# Reading a Nanobody Interface on Ribosomal Protein uS8, Mutation by Mutation

The surface to be covered is a mixed patch on the target, the bacterial small ribosomal subunit protein uS8. At its center runs a mostly nonpolar stretch, Leu68 to Ile74. On one side lie Gly41, Phe42 and Phe64, next to Glu39 and Ala40; on the other lie Leu95, Ala98 and Trp129. Helical residues Arg12, Tyr15 and Leu16 form a further part, and Arg62 and Lys75 add positive charge. The patch therefore offers greasy side chains, exposed backbone and a few charges.

The binder is a nanobody, a single antibody domain that reaches its target mainly through three loops, CDR1, CDR2 and CDR3. Residues are numbered sequentially along each chain as shown. The structures and binding effects described here are all computed estimates, and only experiments could confirm them.

Target sequence: MDTIADFLTAIRNGYLAKRETITVNVSKTRLEIVKILKEAGFVSDFTVIEEKPVSKLTVTLRYFEKDLPAIAGIKRVSKPSVRIHKAYNEIPLTLSGAGLTIVSTSKGLMAGKQASKNHLGGEIICQVW

Starting nanobody sequence: QVQLQESGGGLVQAGGSLRLSCAVSGSTSRILKLDWYRQAPGKQRELVASLNRLGYTNYADSVKGRFTITRDNAKNTVYLQMNSLKPEDTAVYYCHALVLLRLFDPDSEEYWGQGTQVTVSS

In the starting model, CDR1 and CDR2 lie over the Phe42, Pro69 and Ala98 regions, while CDR3 covers Ala72 and the helical residues. Each mutant below carries one mutation and is compared with the parent sequence, meaning the best design so far. A mutation joins the parent only if it is predicted to improve binding.

## L54E in CDR2

The first mutation replaces the binder's Leu54 with glutamate. In the parent, Leu54 sits against the target's Phe42, Phe64 and Ala70, a nonpolar contact.

With L54E in place, the binder is predicted to underperform the parent sequence by a wide margin, so Leu54 stays. The model cannot place Glu54 with confidence. A likely reason is that a charged side chain is a poor match for a pocket lined by phenylalanines.

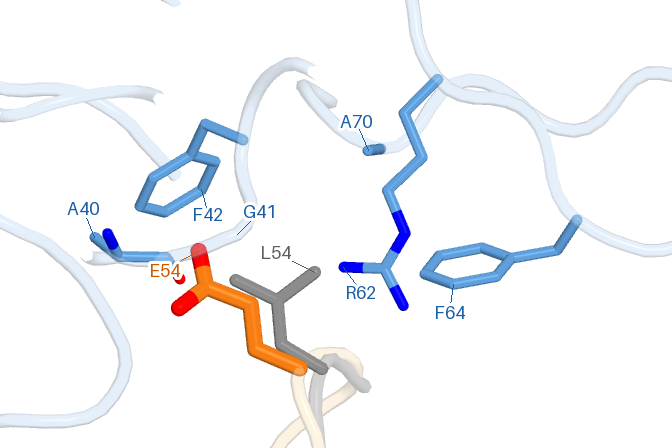
L54E, with the old side chain in gray, the new one in orange and target residues, including Phe42, Phe64 and Ala70, in blue. Only one of the repeated predictions is pictured each time, with dashes for its possible hydrogen bonds; only those that persist from model to model count as bonds in the text.

## R30N in CDR1

Next, the binder's Arg30 becomes asparagine. Arg30 has no steady contact with the target in the parent model.

The binder bearing R30N is predicted to engage the target about as tightly as the parent sequence does, and the parent is kept. Asn30 makes no steady contact either. Swapping one side chain that doesn't touch the target for another probably changes little at the interface.

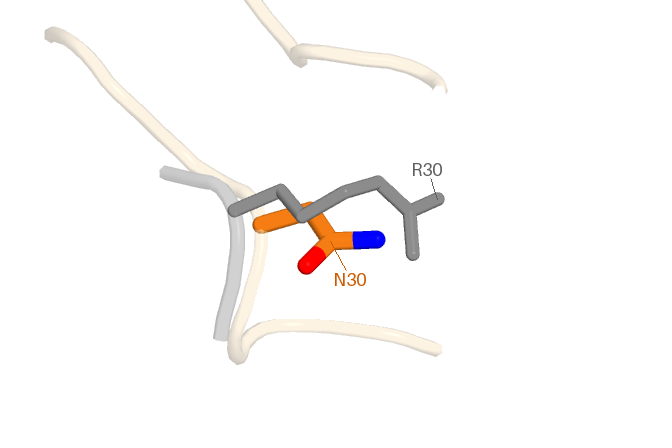
R30N in CDR1, where no target residue lies close enough to be drawn.

## P106E in CDR3

Here the binder's Pro106 becomes glutamate. Pro106 lies near the target's Trp129 but makes only marginal contact with it.

For P106E, the predicted binding call is improved relative to the parent sequence, and Glu106 is carried forward. The new side chain rests against the target's Lys75 and Trp129 and forms a salt bridge with Lys75. Attraction between opposite charges plausibly contributes to the gain, alongside the fuller contact with Trp129.

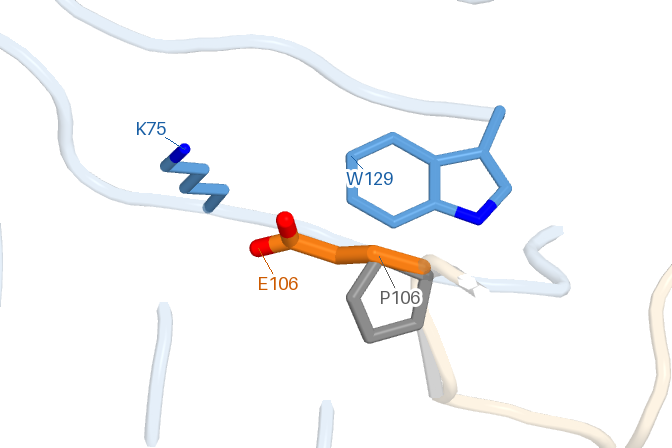
P106E beside the target's Lys75 and Trp129.

## F104W in CDR3

This mutation exchanges one aromatic residue for a larger one. The binder's Phe104 already touches the target's Arg12, Tyr15, Leu16, Ile71, Ala72 and Gly73, and its backbone hydrogen-bonds with the backbone of Ala72.

With F104W in place, the binder is predicted to outperform the parent sequence, so Trp104 joins the parent. It keeps all those contacts and adds the target's Ile74. The larger aromatic surface probably helps, even though the binder's Leu100 and Leu103 each give up a contact nearby, with Ala72 and Pro69 respectively.

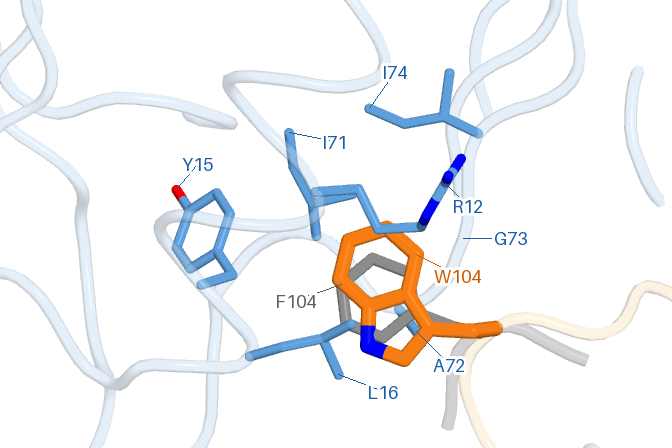
F104W among the target's Arg12, Tyr15, Leu16 and the stretch from Ile71 to Ile74.

## R53V in CDR2

The binder's Arg53 is now replaced by valine. The arginine side chain hydrogen-bonds to the target's backbone at Pro69 and Ala70.

The binder bearing R53V is predicted to engage the target far less tightly than the parent sequence does, and Arg53 is retained. Val53 touches the target's Phe64 but has no polar group with which to replace the lost hydrogen bonds, a likely cause of the drop. The binder's Arg30 moves in to bond with the same two backbone positions, yet this does not rescue the prediction.

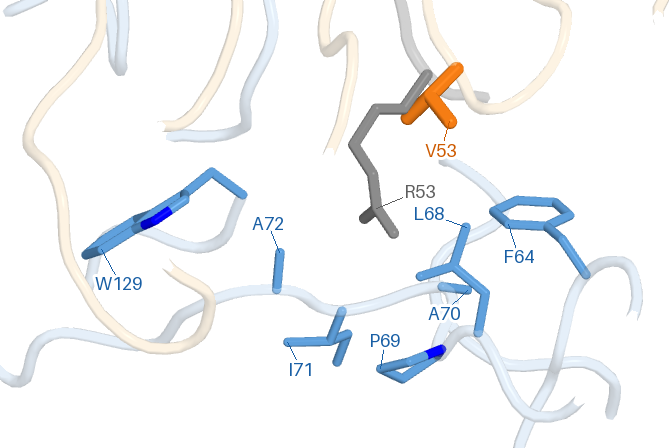
R53V near the target's Phe64, Pro69 and Ala70.

## L100A in CDR3

This mutation trims the binder's Leu100 to alanine. In the current parent, Leu100 lies against the target's Trp129.

For L100A, the predicted binding call is weakened relative to the parent sequence, so the leucine stays. Ala100 has no steady contact with the target, and the neighboring Asp105 of the binder loses its backbone hydrogen bond to Trp129. The shorter side chain probably leaves nonpolar surface uncovered, and a few new contacts elsewhere do not make up for it.

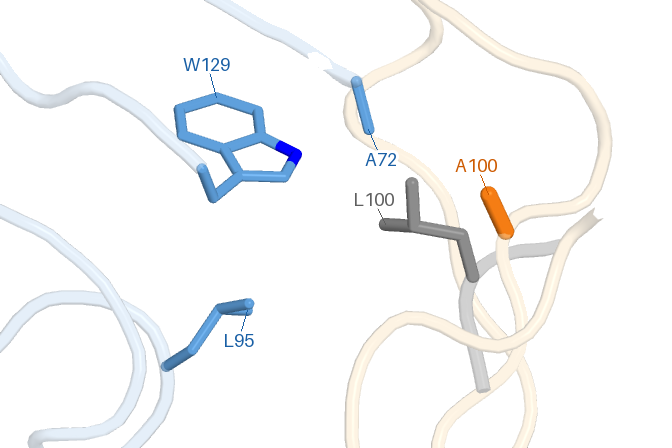
L100A beside the target's Ala72, Leu95 and Trp129.

## S108K in CDR3

The binder's Ser108, a small residue with only marginal contact to the target's Leu95, becomes lysine.

With S108K in place, the binder is predicted to underperform the parent sequence, and Ser108 is kept. Lys108 does gain contact with Leu95, but the binder's Ser29 and Leu54 lose their contacts with the target's Leu68 and Gly41. One possibility is that a large side chain here disturbs the fit of its surroundings; the contacts alone do not settle it.

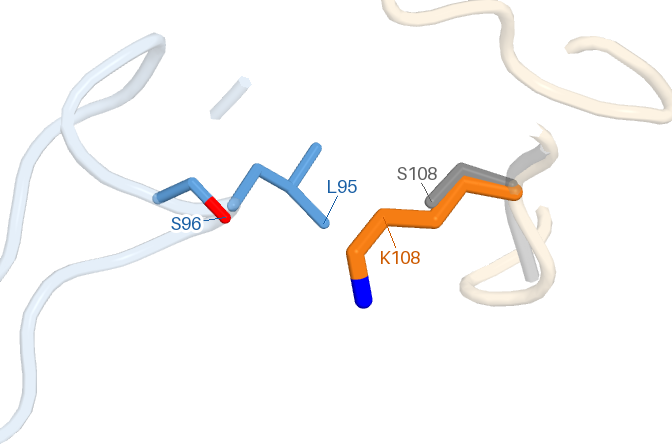
S108K near the target's Leu95 and Ser96.

## R53D in CDR2

Position 53 is tested again, this time with aspartate. The parent's Arg53 still bonds to the target's backbone at Pro69 and Ala70.

The binder bearing R53D is predicted to engage the target far less tightly than the parent sequence does, so Arg53 remains. Asp53 makes only fleeting contact with the target's Phe64 and forms neither hydrogen bond. The shorter, oppositely charged side chain probably cannot do arginine's job, even with the binder's Arg30 now bonding to the backbone of Pro69.

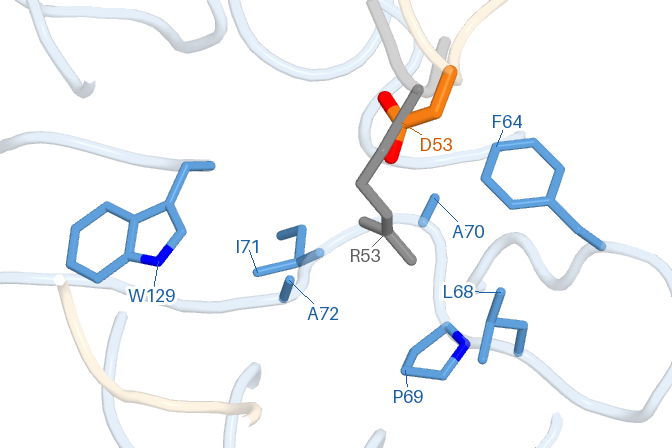
R53D near the target's Phe64, Pro69 and Ala70.

## L54E in CDR2, on the current parent

Glutamate returns to position 54, now in a parent that carries Trp104 and Glu106. Here the binder's Leu54 touches the target's Gly41, Phe42 and Phe64.

For L54E, the predicted binding call is again strongly weakened relative to the parent sequence, and Leu54 is kept. Glu54 once more has no reliably modelled position. The changed CDR3 does not alter the picture: a charge still appears ill-suited to this nonpolar site.

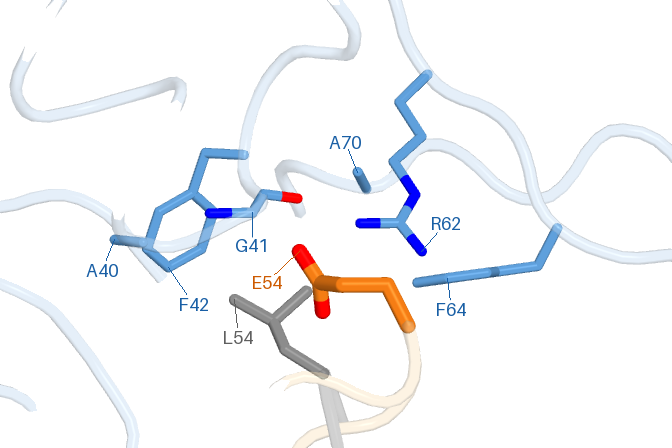
L54E beside the target's Gly41, Phe42 and Phe64, in the current parent.

## E106I in CDR3

The binder's Glu106, with its salt bridge to the target's Lys75 and its contact with Trp129, is replaced by isoleucine.

With E106I in place, the binder is predicted to roughly match the parent sequence, so Glu106 stays. Ile106 gives up Lys75 but touches the target's Leu95 and Trp129. Nonpolar contact may offset the missing salt bridge, which suggests that this position can be served by more than one kind of chemistry.

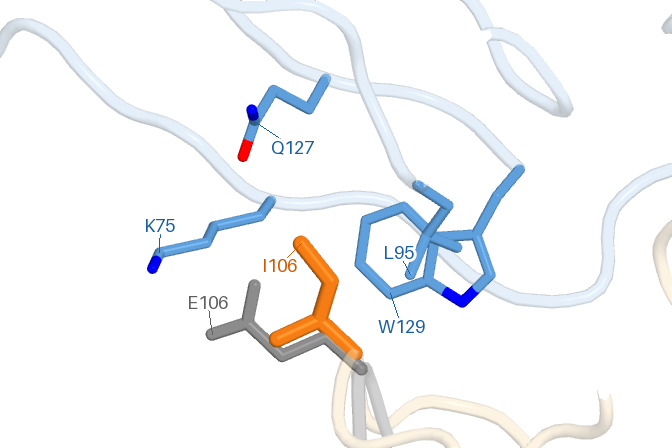
E106I among the target's Lys75, Leu95, Gln127 and Trp129.

## Y56F in CDR2

This mutation removes only a hydroxyl group. The binder's Tyr56 hydrogen-bonds through its side chain to the target's backbone at Glu39 and Ala40, and also rests on Ala40.

The binder bearing Y56F is predicted to engage the target about as tightly as the parent sequence does, and the parent is unchanged. Phe56 loses both hydrogen bonds but keeps its contact with Ala40. The shared aromatic ring may supply most of what this position contributes.

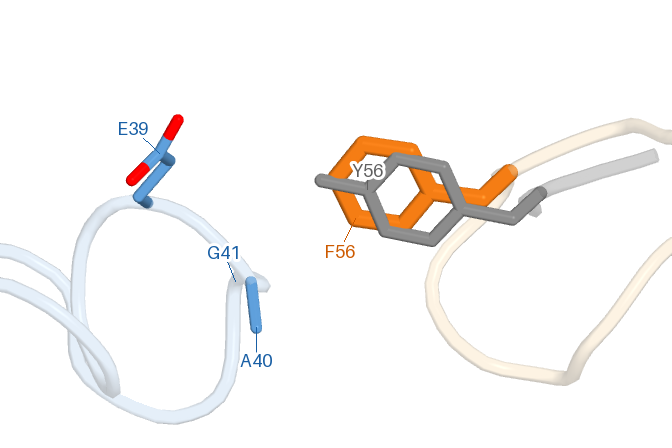
Y56F beside the target's Glu39, Ala40 and Gly41.

## S108F in CDR3

Position 108 now receives a large aromatic residue in place of serine, which still barely meets the target's Leu95.

For S108F, the predicted binding call is weakened relative to the parent sequence, so Ser108 stays. Phe108 gains the target's Trp129, but the binder's Leu100 loses its contact with that same tryptophan, and Asp105 loses its backbone hydrogen bond there. The bulky newcomer probably displaces neighbors that were already using this surface.

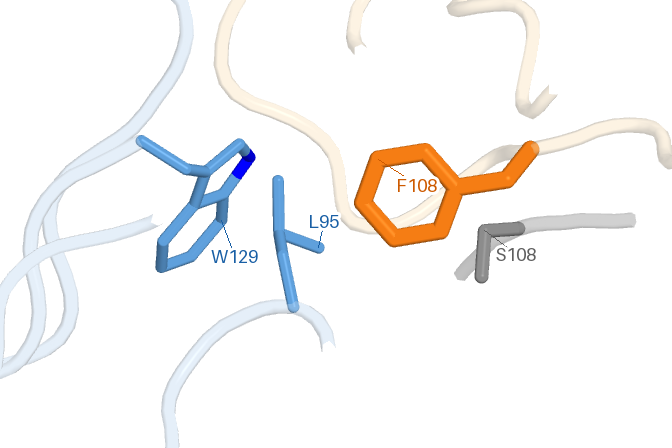
S108F beside the target's Leu95 and Trp129.

## R53Y in CDR2

Tyrosine is the next replacement for the binder's Arg53, whose hydrogen bonds reach the target's backbone at Pro69 and Ala70.

With R53Y in place, the binder is predicted to underperform the parent sequence by a wide margin, and Arg53 is retained. Tyr53 touches the target's Phe64 and Ala70 and keeps a hydrogen bond to the backbone of Ala70, but not the one to Pro69. Losing that bond may be part of the problem, though the contacts do not fully explain so large a drop.

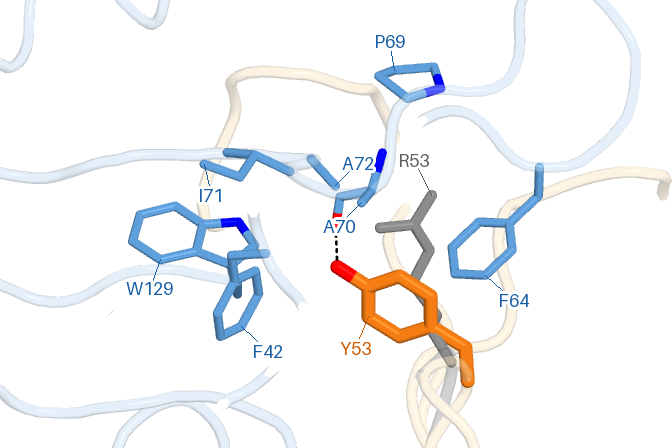
R53Y near the target's Phe64, Pro69 and Ala70.

## L32F in CDR1

The binder's Leu32, which rests on the target's Leu95 and Trp129, becomes phenylalanine.

The binder bearing L32F is predicted to engage the target less tightly than the parent sequence does, so Leu32 remains. Phe32 keeps both contacts and adds the target's Ala98. However, the binder's Asn52 loses its hydrogen bond to the backbone of Ala98, and Leu98 loses Leu95. The larger ring probably crowds a site that leucine already fits.

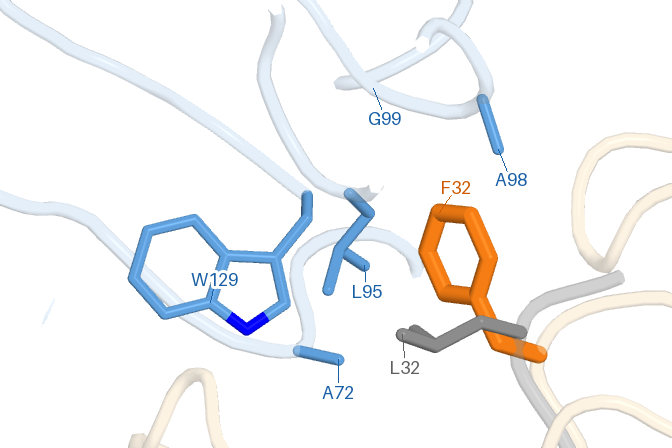
L32F among the target's Leu95, Ala98 and Trp129.

## L54P in CDR2

Position 54 is now tried with proline, which is nonpolar like the leucine it replaces. Leu54 touches the target's Gly41, Phe42 and Phe64.

For L54P, the predicted binding call is improved relative to the parent sequence, and Pro54 is carried forward. It keeps Gly41 and Phe42, gives up Phe64, and makes a hydrogen bond from its own backbone to the target's Arg62. Remaining nonpolar while gaining that bond is a plausible reason for the improvement.

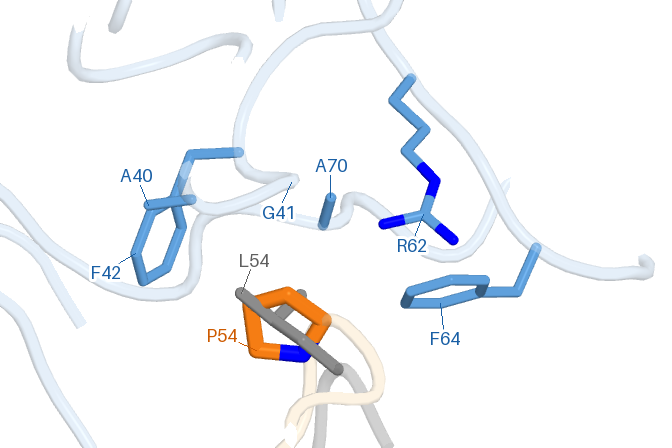
L54P beside the target's Gly41, Phe42 and Arg62.

## N52R in CDR2

The last mutation turns the binder's Asn52 into arginine. Asn52 rests on the target's Ala98 and hydrogen-bonds to its backbone.

With N52R in place, the binder is predicted to underperform the parent sequence by a wide margin, so Asn52 stays. Arg52 still touches Ala98, but its hydrogen bond shifts to the backbone of the target's Gly97, and its positive charge sits close to the target's Lys113. Repulsion between like charges is a likely contributor.

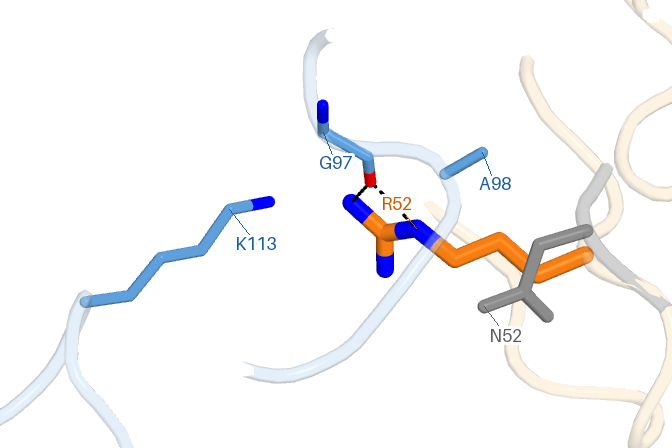
N52R near the target's Gly97, Ala98 and Lys113.

## The final design

The best design carries L54P, F104W and P106E, and is predicted to bind far better than the starting nanobody.

Final nanobody sequence: QVQLQESGGGLVQAGGSLRLSCAVSGSTSRILKLDWYRQAPGKQRELVASLNRPGYTNYADSVKGRFTITRDNAKNTVYLQMNSLKPEDTAVYYCHALVLLRLWDEDSEEYWGQGTQVTVSS

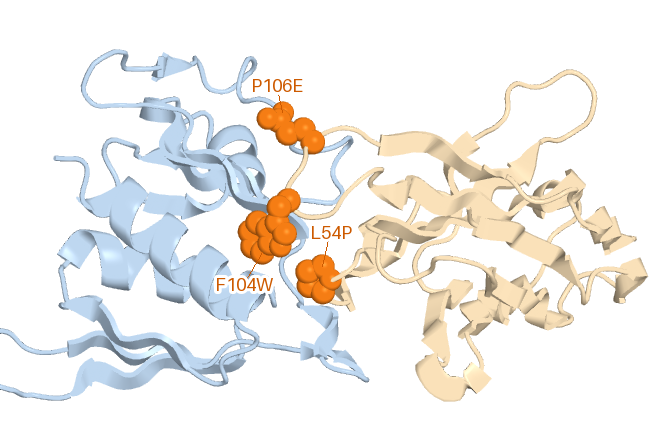
The whole final complex, with the target in pale blue, the binder in pale orange and the side chains that differ from the start as orange spheres.

## What this target wants from a binder

The predictions favor a large aromatic residue at binder position 104, where tryptophan covers the target's helical residues and its Ile71 to Ile74 stretch. They also favor leucine at 100 and 32: alanine is too small at the first, and phenylalanine appears too large at the second.

In CDR2, position 53 calls for arginine. Valine, aspartate and tyrosine all fall far short, and none keeps the hydrogen bond to the backbone of Pro69. Asparagine suits position 52, beside Ala98. Position 54 favors a compact nonpolar residue, with proline ahead of leucine and glutamate strongly disfavored.

Other positions are more forgiving. At 106, glutamate and isoleucine come out about equal, and both are expected to serve better than the original proline. At 56, an aromatic ring seems sufficient, with or without the hydroxyl. Position 30 tolerates asparagine. Lys33, Leu98 and Leu103 also touch the target in the final model, but with no mutations tried there, their importance remains open.

The predictions advise against placing a negative charge near Phe42 and Phe64, adding positive charge near Lys113, or putting a bulky side chain at position 108. They also carry a broader lesson: a new contact is not automatically a gain, because several mutants that add one are still predicted to bind less well when neighboring contacts are lost.